User: The target is a TrmB family transcriptional regulator from Sulfolobaceae.

Target sequence: MEETIERSNIVENEEKWHNIKCCYRLTETEIACFVKLLQLRKPITSIELAHEMKYSKTTVETSLRKLVELGLIIREKIEGSRIGRPKYIYRLPDVIWEKIEKDLNKCSESMKNTKL

Starting minibinder sequence: SDALEELEDIFEEAQNASAEEARKLAAILISLFEEAKKNGEIESKSEIDFVDIMIFILYYEIEQKEQQ

Predicted starting complex, target first:
Amino acid sequence: MEETIERSNIVENEEKWHNIKCCYRLTETEIACFVKLLQLRKPITSIELAHEMKYSKTTVETSLRKLVELGLIIREKIEGSRIGRPKYIYRLPDVIWEKIEKDLNKCSESMKNTKL
Amino acid sequence: SDALEELEDIFEEAQNASAEEARKLAAILISLFEEAKKNGEIESKSEIDFVDIMIFILYYEIEQKEQQ
């Protein structure tokens, strides 16, 4: 009983990131950016994230745009931005797993109903 | 809390381990997490969400190591 429960929990967790990548249609670069943001757990600019990951600014901004569109991260404008160029930070929602679970459930239902 | 700190220590150890050792540590982390939830040592949604994030990161990183 306990070993079966533990094995089930392990398999479920191993599948989670694969399901997230698939259902949100994330590239390797986009999922890597998301994981880095999960690790940092603090607001960050695109330039700072590009430095952390050793990616170009363009690559990071493309990835961040996708993650914002999906609602996985939040873009906020920083007060005191220089004239003519607003600055943005990117942060995680306070509680994200409930959103991801709802999105994965919708994705699962959509796949069952996909017309070919 | 002491339970959450223990899970974070295991998480850090797993991040610095080989894929094989990290899988063993991830299984231990999950087991301790389930026990901590059952015992009431981890109850808040934010604490549970934080541990779920750690587990997610670990399996992602393990797979990256294995693709080497």

Model: All structures and binding changes here are computed predictions, not laboratory measurements.

User: What happens with D to N at position 49 together with D to N at position 52?

Model: This variant is predicted to bind more tightly and becomes the current lead. Both positions are in the binder's third helix. N49 keeps the contact with target V95 and the hydrogen bond to the backbone of target W97, and adds one to the backbone of I96. N52 still rests against target W97. Elsewhere, binder Y59 reaches target W17, and binder E63 forms a salt bridge with target K21. Neutral amides can donate hydrogen bonds and may suit this patch better than carboxylates, though neither replacement can be credited separately.

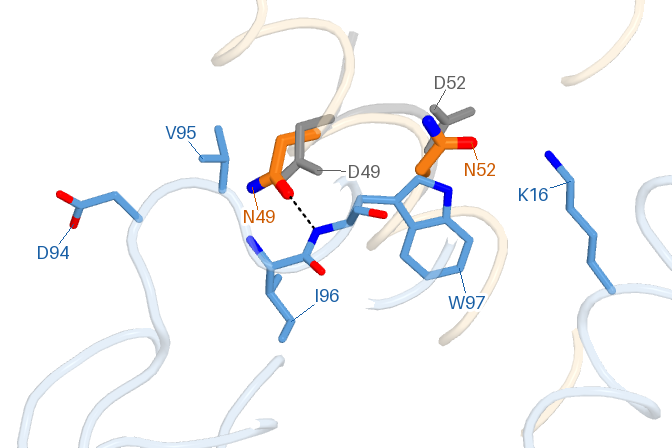
D to N at positions 49 and 52, with old side chains gray, new ones orange and target residues, including V95, I96 and W97, blue. Throughout, dashed lines are the polar contacts of just the one model drawn; the text counts only contacts that most of the models share.

User: What about N to I at position 49 with Y to L at position 60?

Model: Predicted affinity decreases sharply, and the variant cannot be placed reliably on the target. In the current lead, N49 bonds to the target backbone, while Y60, also in the third helix, lies against target W17, I31 and V35. Isoleucine has no polar side-chain group and leucine has no ring, so either loss could be responsible.

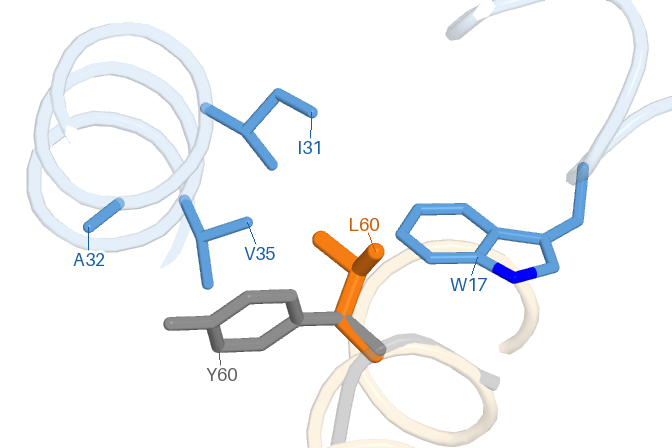
Y to L at position 60, overlaid on the earlier pose, with target W17, I31, A32 and V35.

User: How does E to I at position 63 fare?

Model: It is strongly disfavored by the calculation, which finds no dependable binding arrangement. Binder E63, late in the third helix, touches target W17 and pairs with target K21. A branched hydrocarbon cannot supply that salt bridge, which may be part of the cost.

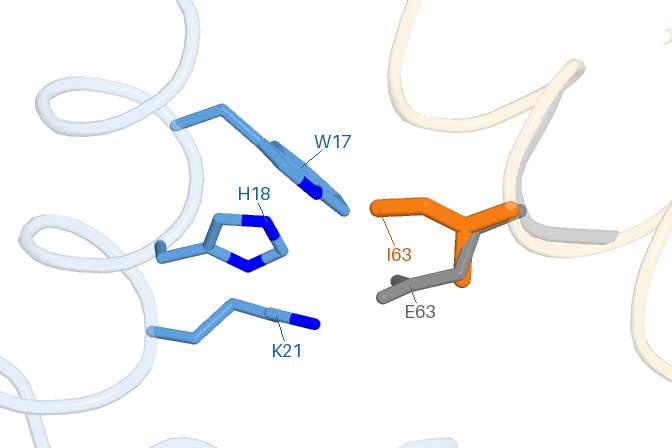
E to I at position 63, overlaid on the earlier pose, with target W17, H18 and K21.

User: And E to Y at position 63?

Model: This replacement is expected to reduce affinity. The tyrosine lies against target W17 and H18, but the salt bridge to K21 is gone. Aromatic contact apparently does not make up for the charge pair.

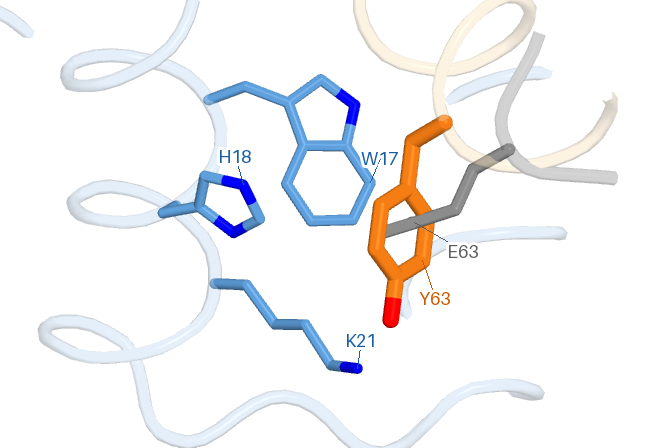
E to Y at position 63, beside target W17, H18 and K21.

User: What does E to R at position 63 do?

Model: The variant is predicted to bind more weakly, so E63 stays. Arginine still touches target W17, but puts a positive charge where target K21 had a negative partner. Binder Y59 also trades its contact with target W17 for one with I10. Isoleucine, tyrosine and arginine all give up the salt bridge, suggesting that the negative charge matters.

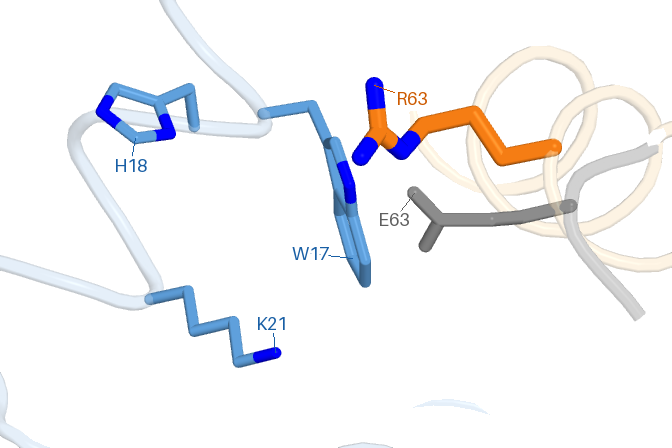
E to R at position 63, beside target W17, H18 and K21.

User: What about E to A at position 34 plus Y to F at position 59?

Model: The pair is expected to hurt binding and is not kept. Binder E34, in the second helix, only grazes target N9, and alanine makes no lasting contact. In the third helix, F59 retains the tyrosine's contacts with target N13, E14 and W17 and adds I10. Binder E63 also ends up near target E28, a possible repulsion. This variant alone cannot show which replacement is responsible.

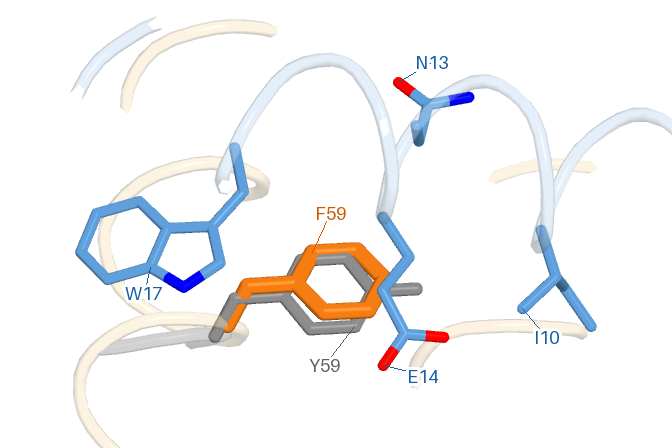
Y to F at position 59, with target I10, N13, E14 and W17.

User: How about S to N at position 31?

Model: Predicted affinity increases, and this becomes the current lead, with N49 and N52 retained. Binder S31, in the second helix, hardly reaches target E6. Asparagine sits against E6 and forms a hydrogen bond to target N9, so its extra length probably brings a polar group within reach of this polar patch.

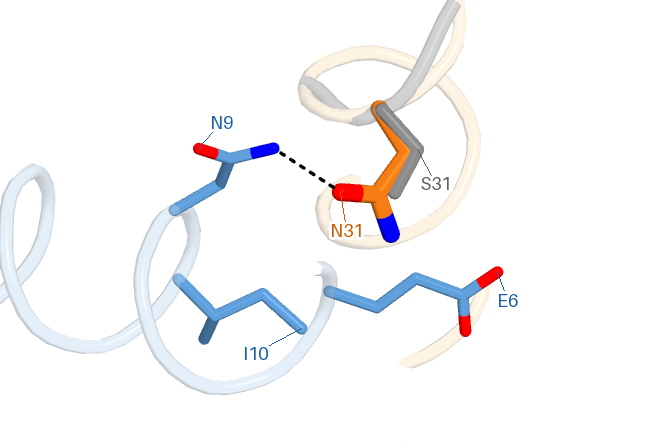
S to N at position 31, with target E6, N9 and I10.

User: What happens with N to P at position 52?

Model: That variant is predicted to bind far more weakly. In the current lead, N52 both touches target W97 and hydrogen-bonds to it, whereas proline keeps only the touch. Binder N31 also loses its packing with target E6, as does binder K45 with target E98. The missing bond is a likely cause, and proline, which lacks a backbone NH, may also distort the helix.

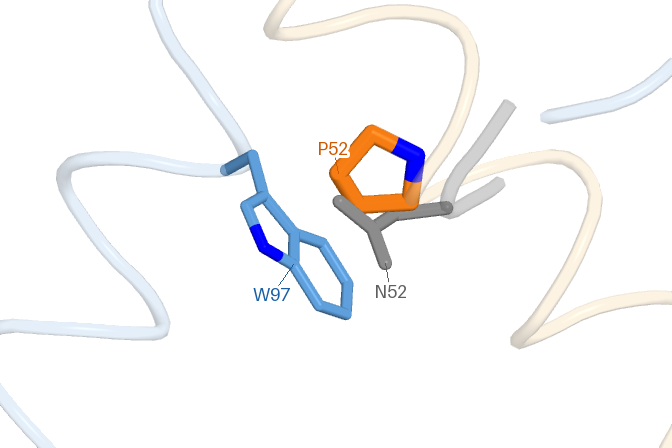
N to P at position 52, next to target W97.

User: And E to A at position 34 by itself?

Model: It is favored by the calculation and joins the current lead. Binder E34 now lies against target N9, and alanine only brushes it, so the contacts do not explain the gain. Alanine's preference for helices, or the removal of a charge, might contribute. The result casts suspicion on F59 in the earlier pair, although that variant lacked N31.

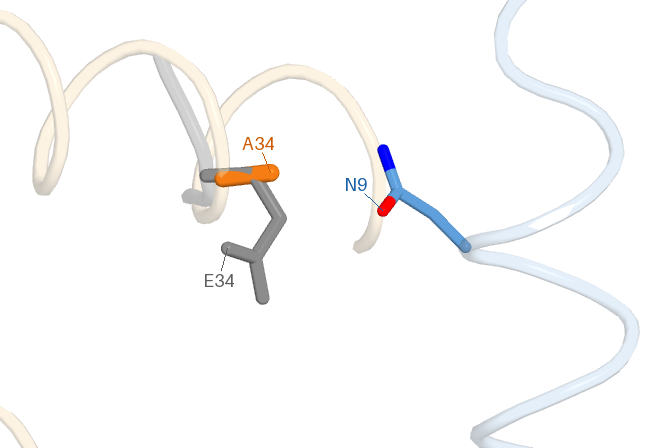
E to A at position 34, next to target N9.

User: What about Y to M at position 59 with Y to F at position 60?

Model: Together they are expected to reduce affinity greatly. Binder M59 keeps target N13, E14 and W17 and adds I10, while F60 meets target W17, I31, A32 and V35, just as Y60 does. Other contacts come and go, and binder N49 loses its bond to the backbone of target I96. Both hydroxyls and one ring disappear at once, so the cause cannot be assigned.

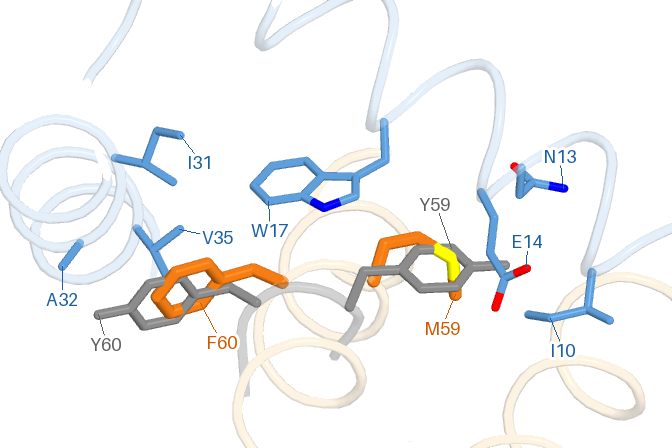
Y to M at position 59 and Y to F at position 60, with target residues including N13, W17, I31 and V35.

User: What does Y to M at position 59 do alone?

Model: Predicted affinity decreases, though less than with the pair. Methionine again touches target I10, N13, E14 and W17. Binder I30 and I55 gain contacts with target I10 and N13, respectively, while binder A27, N49 and F56 lose packing with target I10, W97 and V35. A flexible chain may be a poor substitute for a rigid ring with a polar tip.

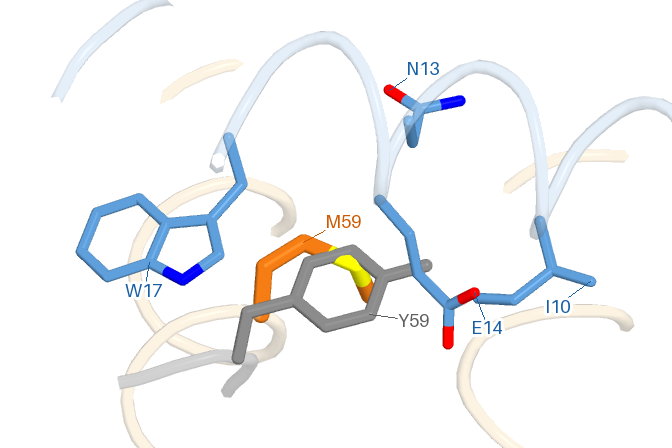
Y to M at position 59, with target I10, N13, E14 and W17.

User: And Y to F at position 60 alone?

Model: This is expected to hurt binding badly. The ring still meets target W17, I31, A32 and V35, but binder N49 loses its contact with target V95 and its bond to the I96 backbone. The hydroxyl appears important, yet Y60 shows no hydrogen bond to the target, so the local contacts leave the reason open.

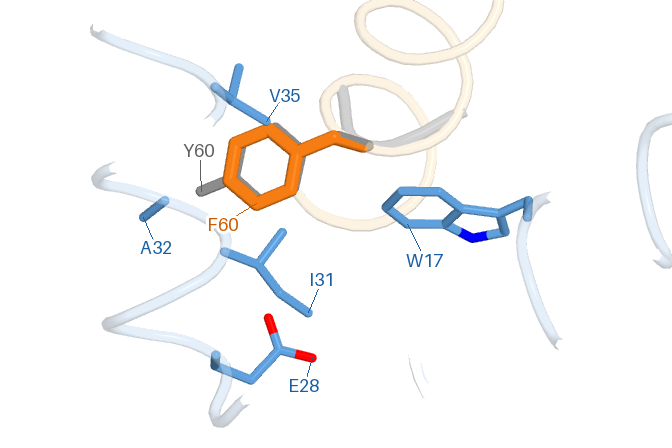
Y to F at position 60, with target W17, E28, I31, A32 and V35.

User: How does E to Q at position 13 fare?

Model: Predicted affinity is essentially unchanged, and the current lead keeps E13. This position is in the binder's first helix, and neither side chain makes a persistent contact with the target, which probably explains the indifference.

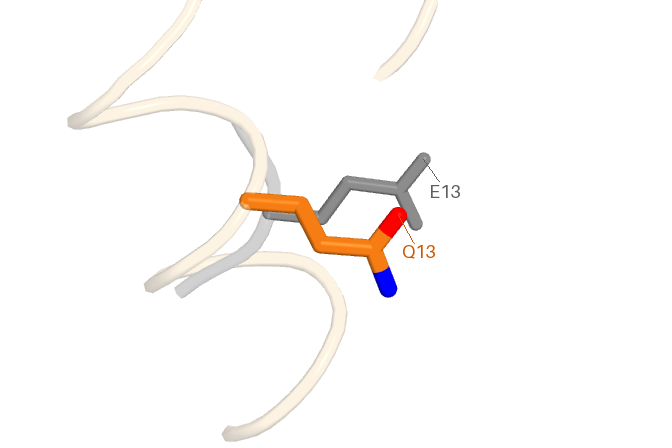
E to Q at position 13, with no target residue near enough to be drawn.

User: What about N to F at position 49?

Model: The calculation strongly disfavors it. Binder N49 touches target V95 and W97 and bonds to the backbone of I96 and W97. Phenylalanine lies against I96 and W97, but bonds only to W97, through its own backbone. Packing between binder K45 and target E98, and between binder I53 and target I96, is lost too. The exposed backbone at the start of this target helix seems to need a small polar partner.

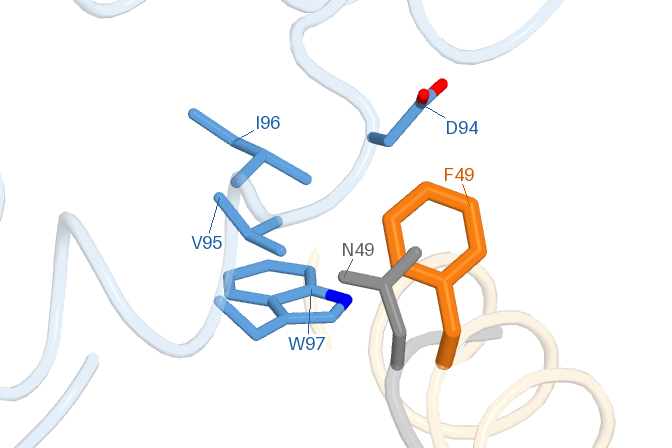
N to F at position 49, with target D94, V95, I96 and W97.

User: What happens with E to Q at position 61?

Model: The variant is predicted to bind about equally well and is not carried forward. Binder E61, in the third helix, hydrogen-bonds to target Q39, while glutamine makes only a glancing contact. That bond apparently contributes little.

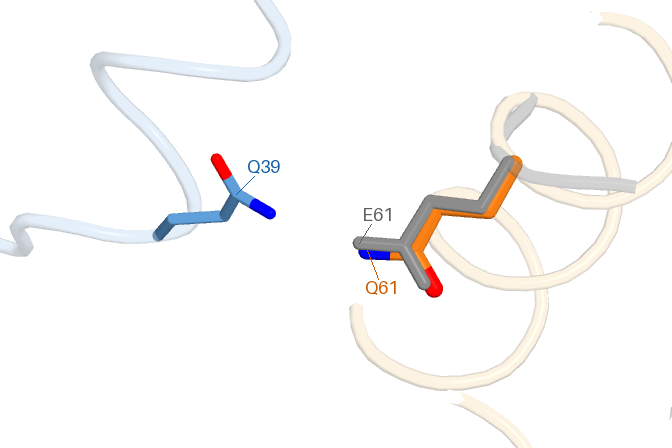
E to Q at position 61, next to target Q39.

User: And Y to F at position 59 on its own?

Model: Predicted affinity decreases steeply. Phenylalanine keeps the contacts with target N13, E14 and W17, but binder N49 loses target V95 and the I96 backbone bond, and binder F56 loses target V35. As methionine is also disfavored, the hydroxyl may help seat the helix, though the local contacts do not show how. This also fits F59 being the liability in its earlier pairing with A34.

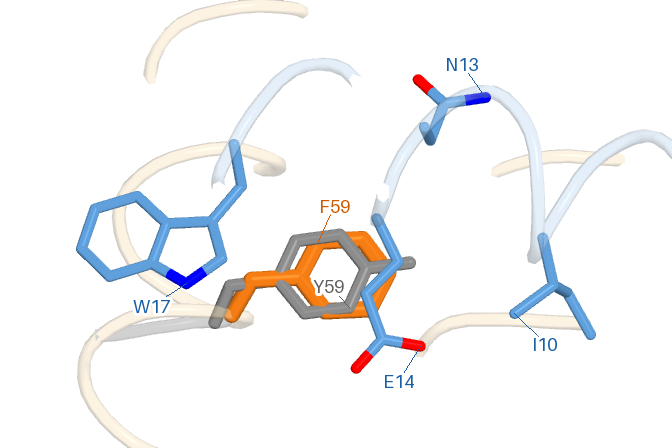
Y to F at position 59, with target I10, N13, E14 and W17.

User: How about Y to Q at position 60?

Model: It is expected to reduce affinity severely, and no trustworthy model of the complex emerges. Glutamine is polar but probably cannot cover the largely nonpolar surface of target W17, I31, A32 and V35. Taken with the phenylalanine result, this suggests that both ring and hydroxyl count.

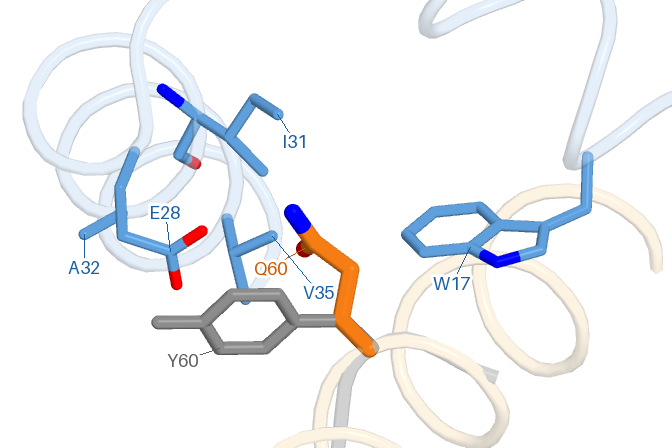
Y to Q at position 60, overlaid on the earlier pose, with target W17, E28, I31, A32 and V35.

User: What does N to V at position 52 do?

Model: This variant is predicted to bind much more weakly. Valine touches target W97 without the hydrogen bond, and binder F56 loses contact with target F34, V35 and L38. Valine and proline both remove that bond, so it may help hold the helix where F56 can reach its hydrophobic partners.

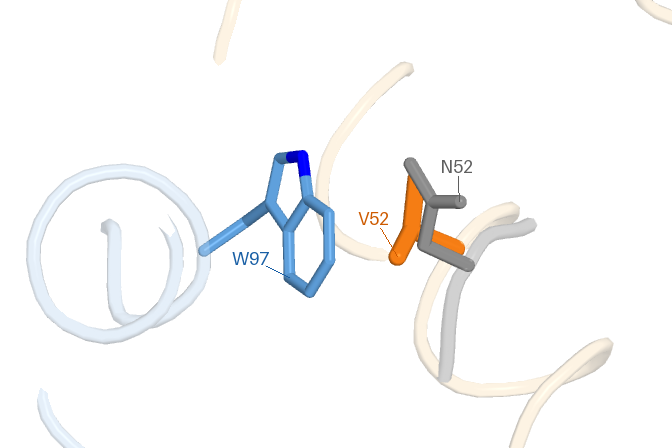
N to V at position 52, next to target W97.

User: What about K to M at position 45?

Model: The replacement is expected to hurt binding, so K45 stays. Methionine, early in the third helix, still contacts target E98 but cannot form lysine's salt bridge, and binder N49 loses its bond to the target I96 backbone. The two side chains are similar in size, which points to the charge.

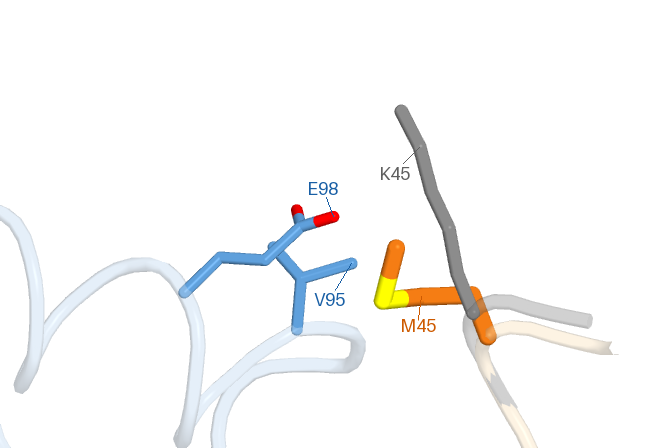
K to M at position 45, with target V95 and E98.

User: Which design is best overall?

Model: The current lead, which is predicted to bind far more tightly than the starting design and has a confidently modelled interface. It carries S to N at position 31, E to A at position 34, and D to N at positions 49 and 52.

Its sequence: SDALEELEDIFEEAQNASAEEARKLAAILINLFAEAKKNGEIESKSEINFVNIMIFILYYEIEQKEQQ

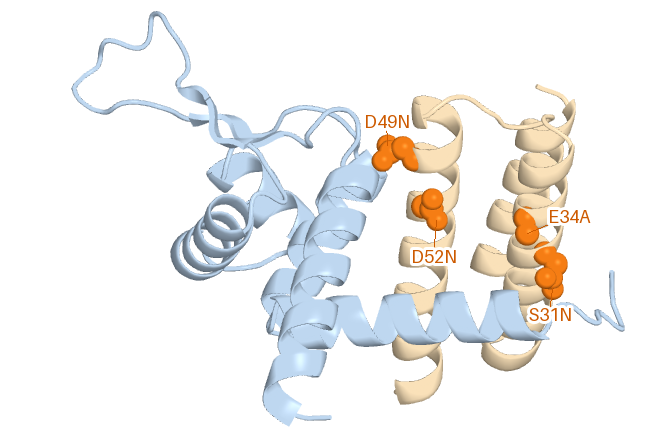
The whole final complex, with the target pale blue, the binder pale orange and side chains that differ from the start as orange spheres.

User: What does this target want from a binder?

Model: The predictions favor a helix with a hydrophobic center and specific polar contacts on either side. Binder F56 lies among target W17, I20, F34, V35, L38 and W97, supported by binder I53 and I57, although these positions are not varied and their roles rest on modelled contacts alone. Tyrosine is preferred at binder positions 59 and 60, beside target W17.

Asparagine is favored at position 49 for the backbone of target I96 and W97, at 52 for target W97, and at 31 for target E6 and N9. Binder K45 and E63 supply opposite charges for target E98 and K21. Alanine is preferred to glutamate at position 34, while positions 13 and 61 tolerate glutamine.

The predictions argue against nonpolar side chains at 49 or 52, against giving up either salt bridge, and against replacing either tyrosine, even with phenylalanine.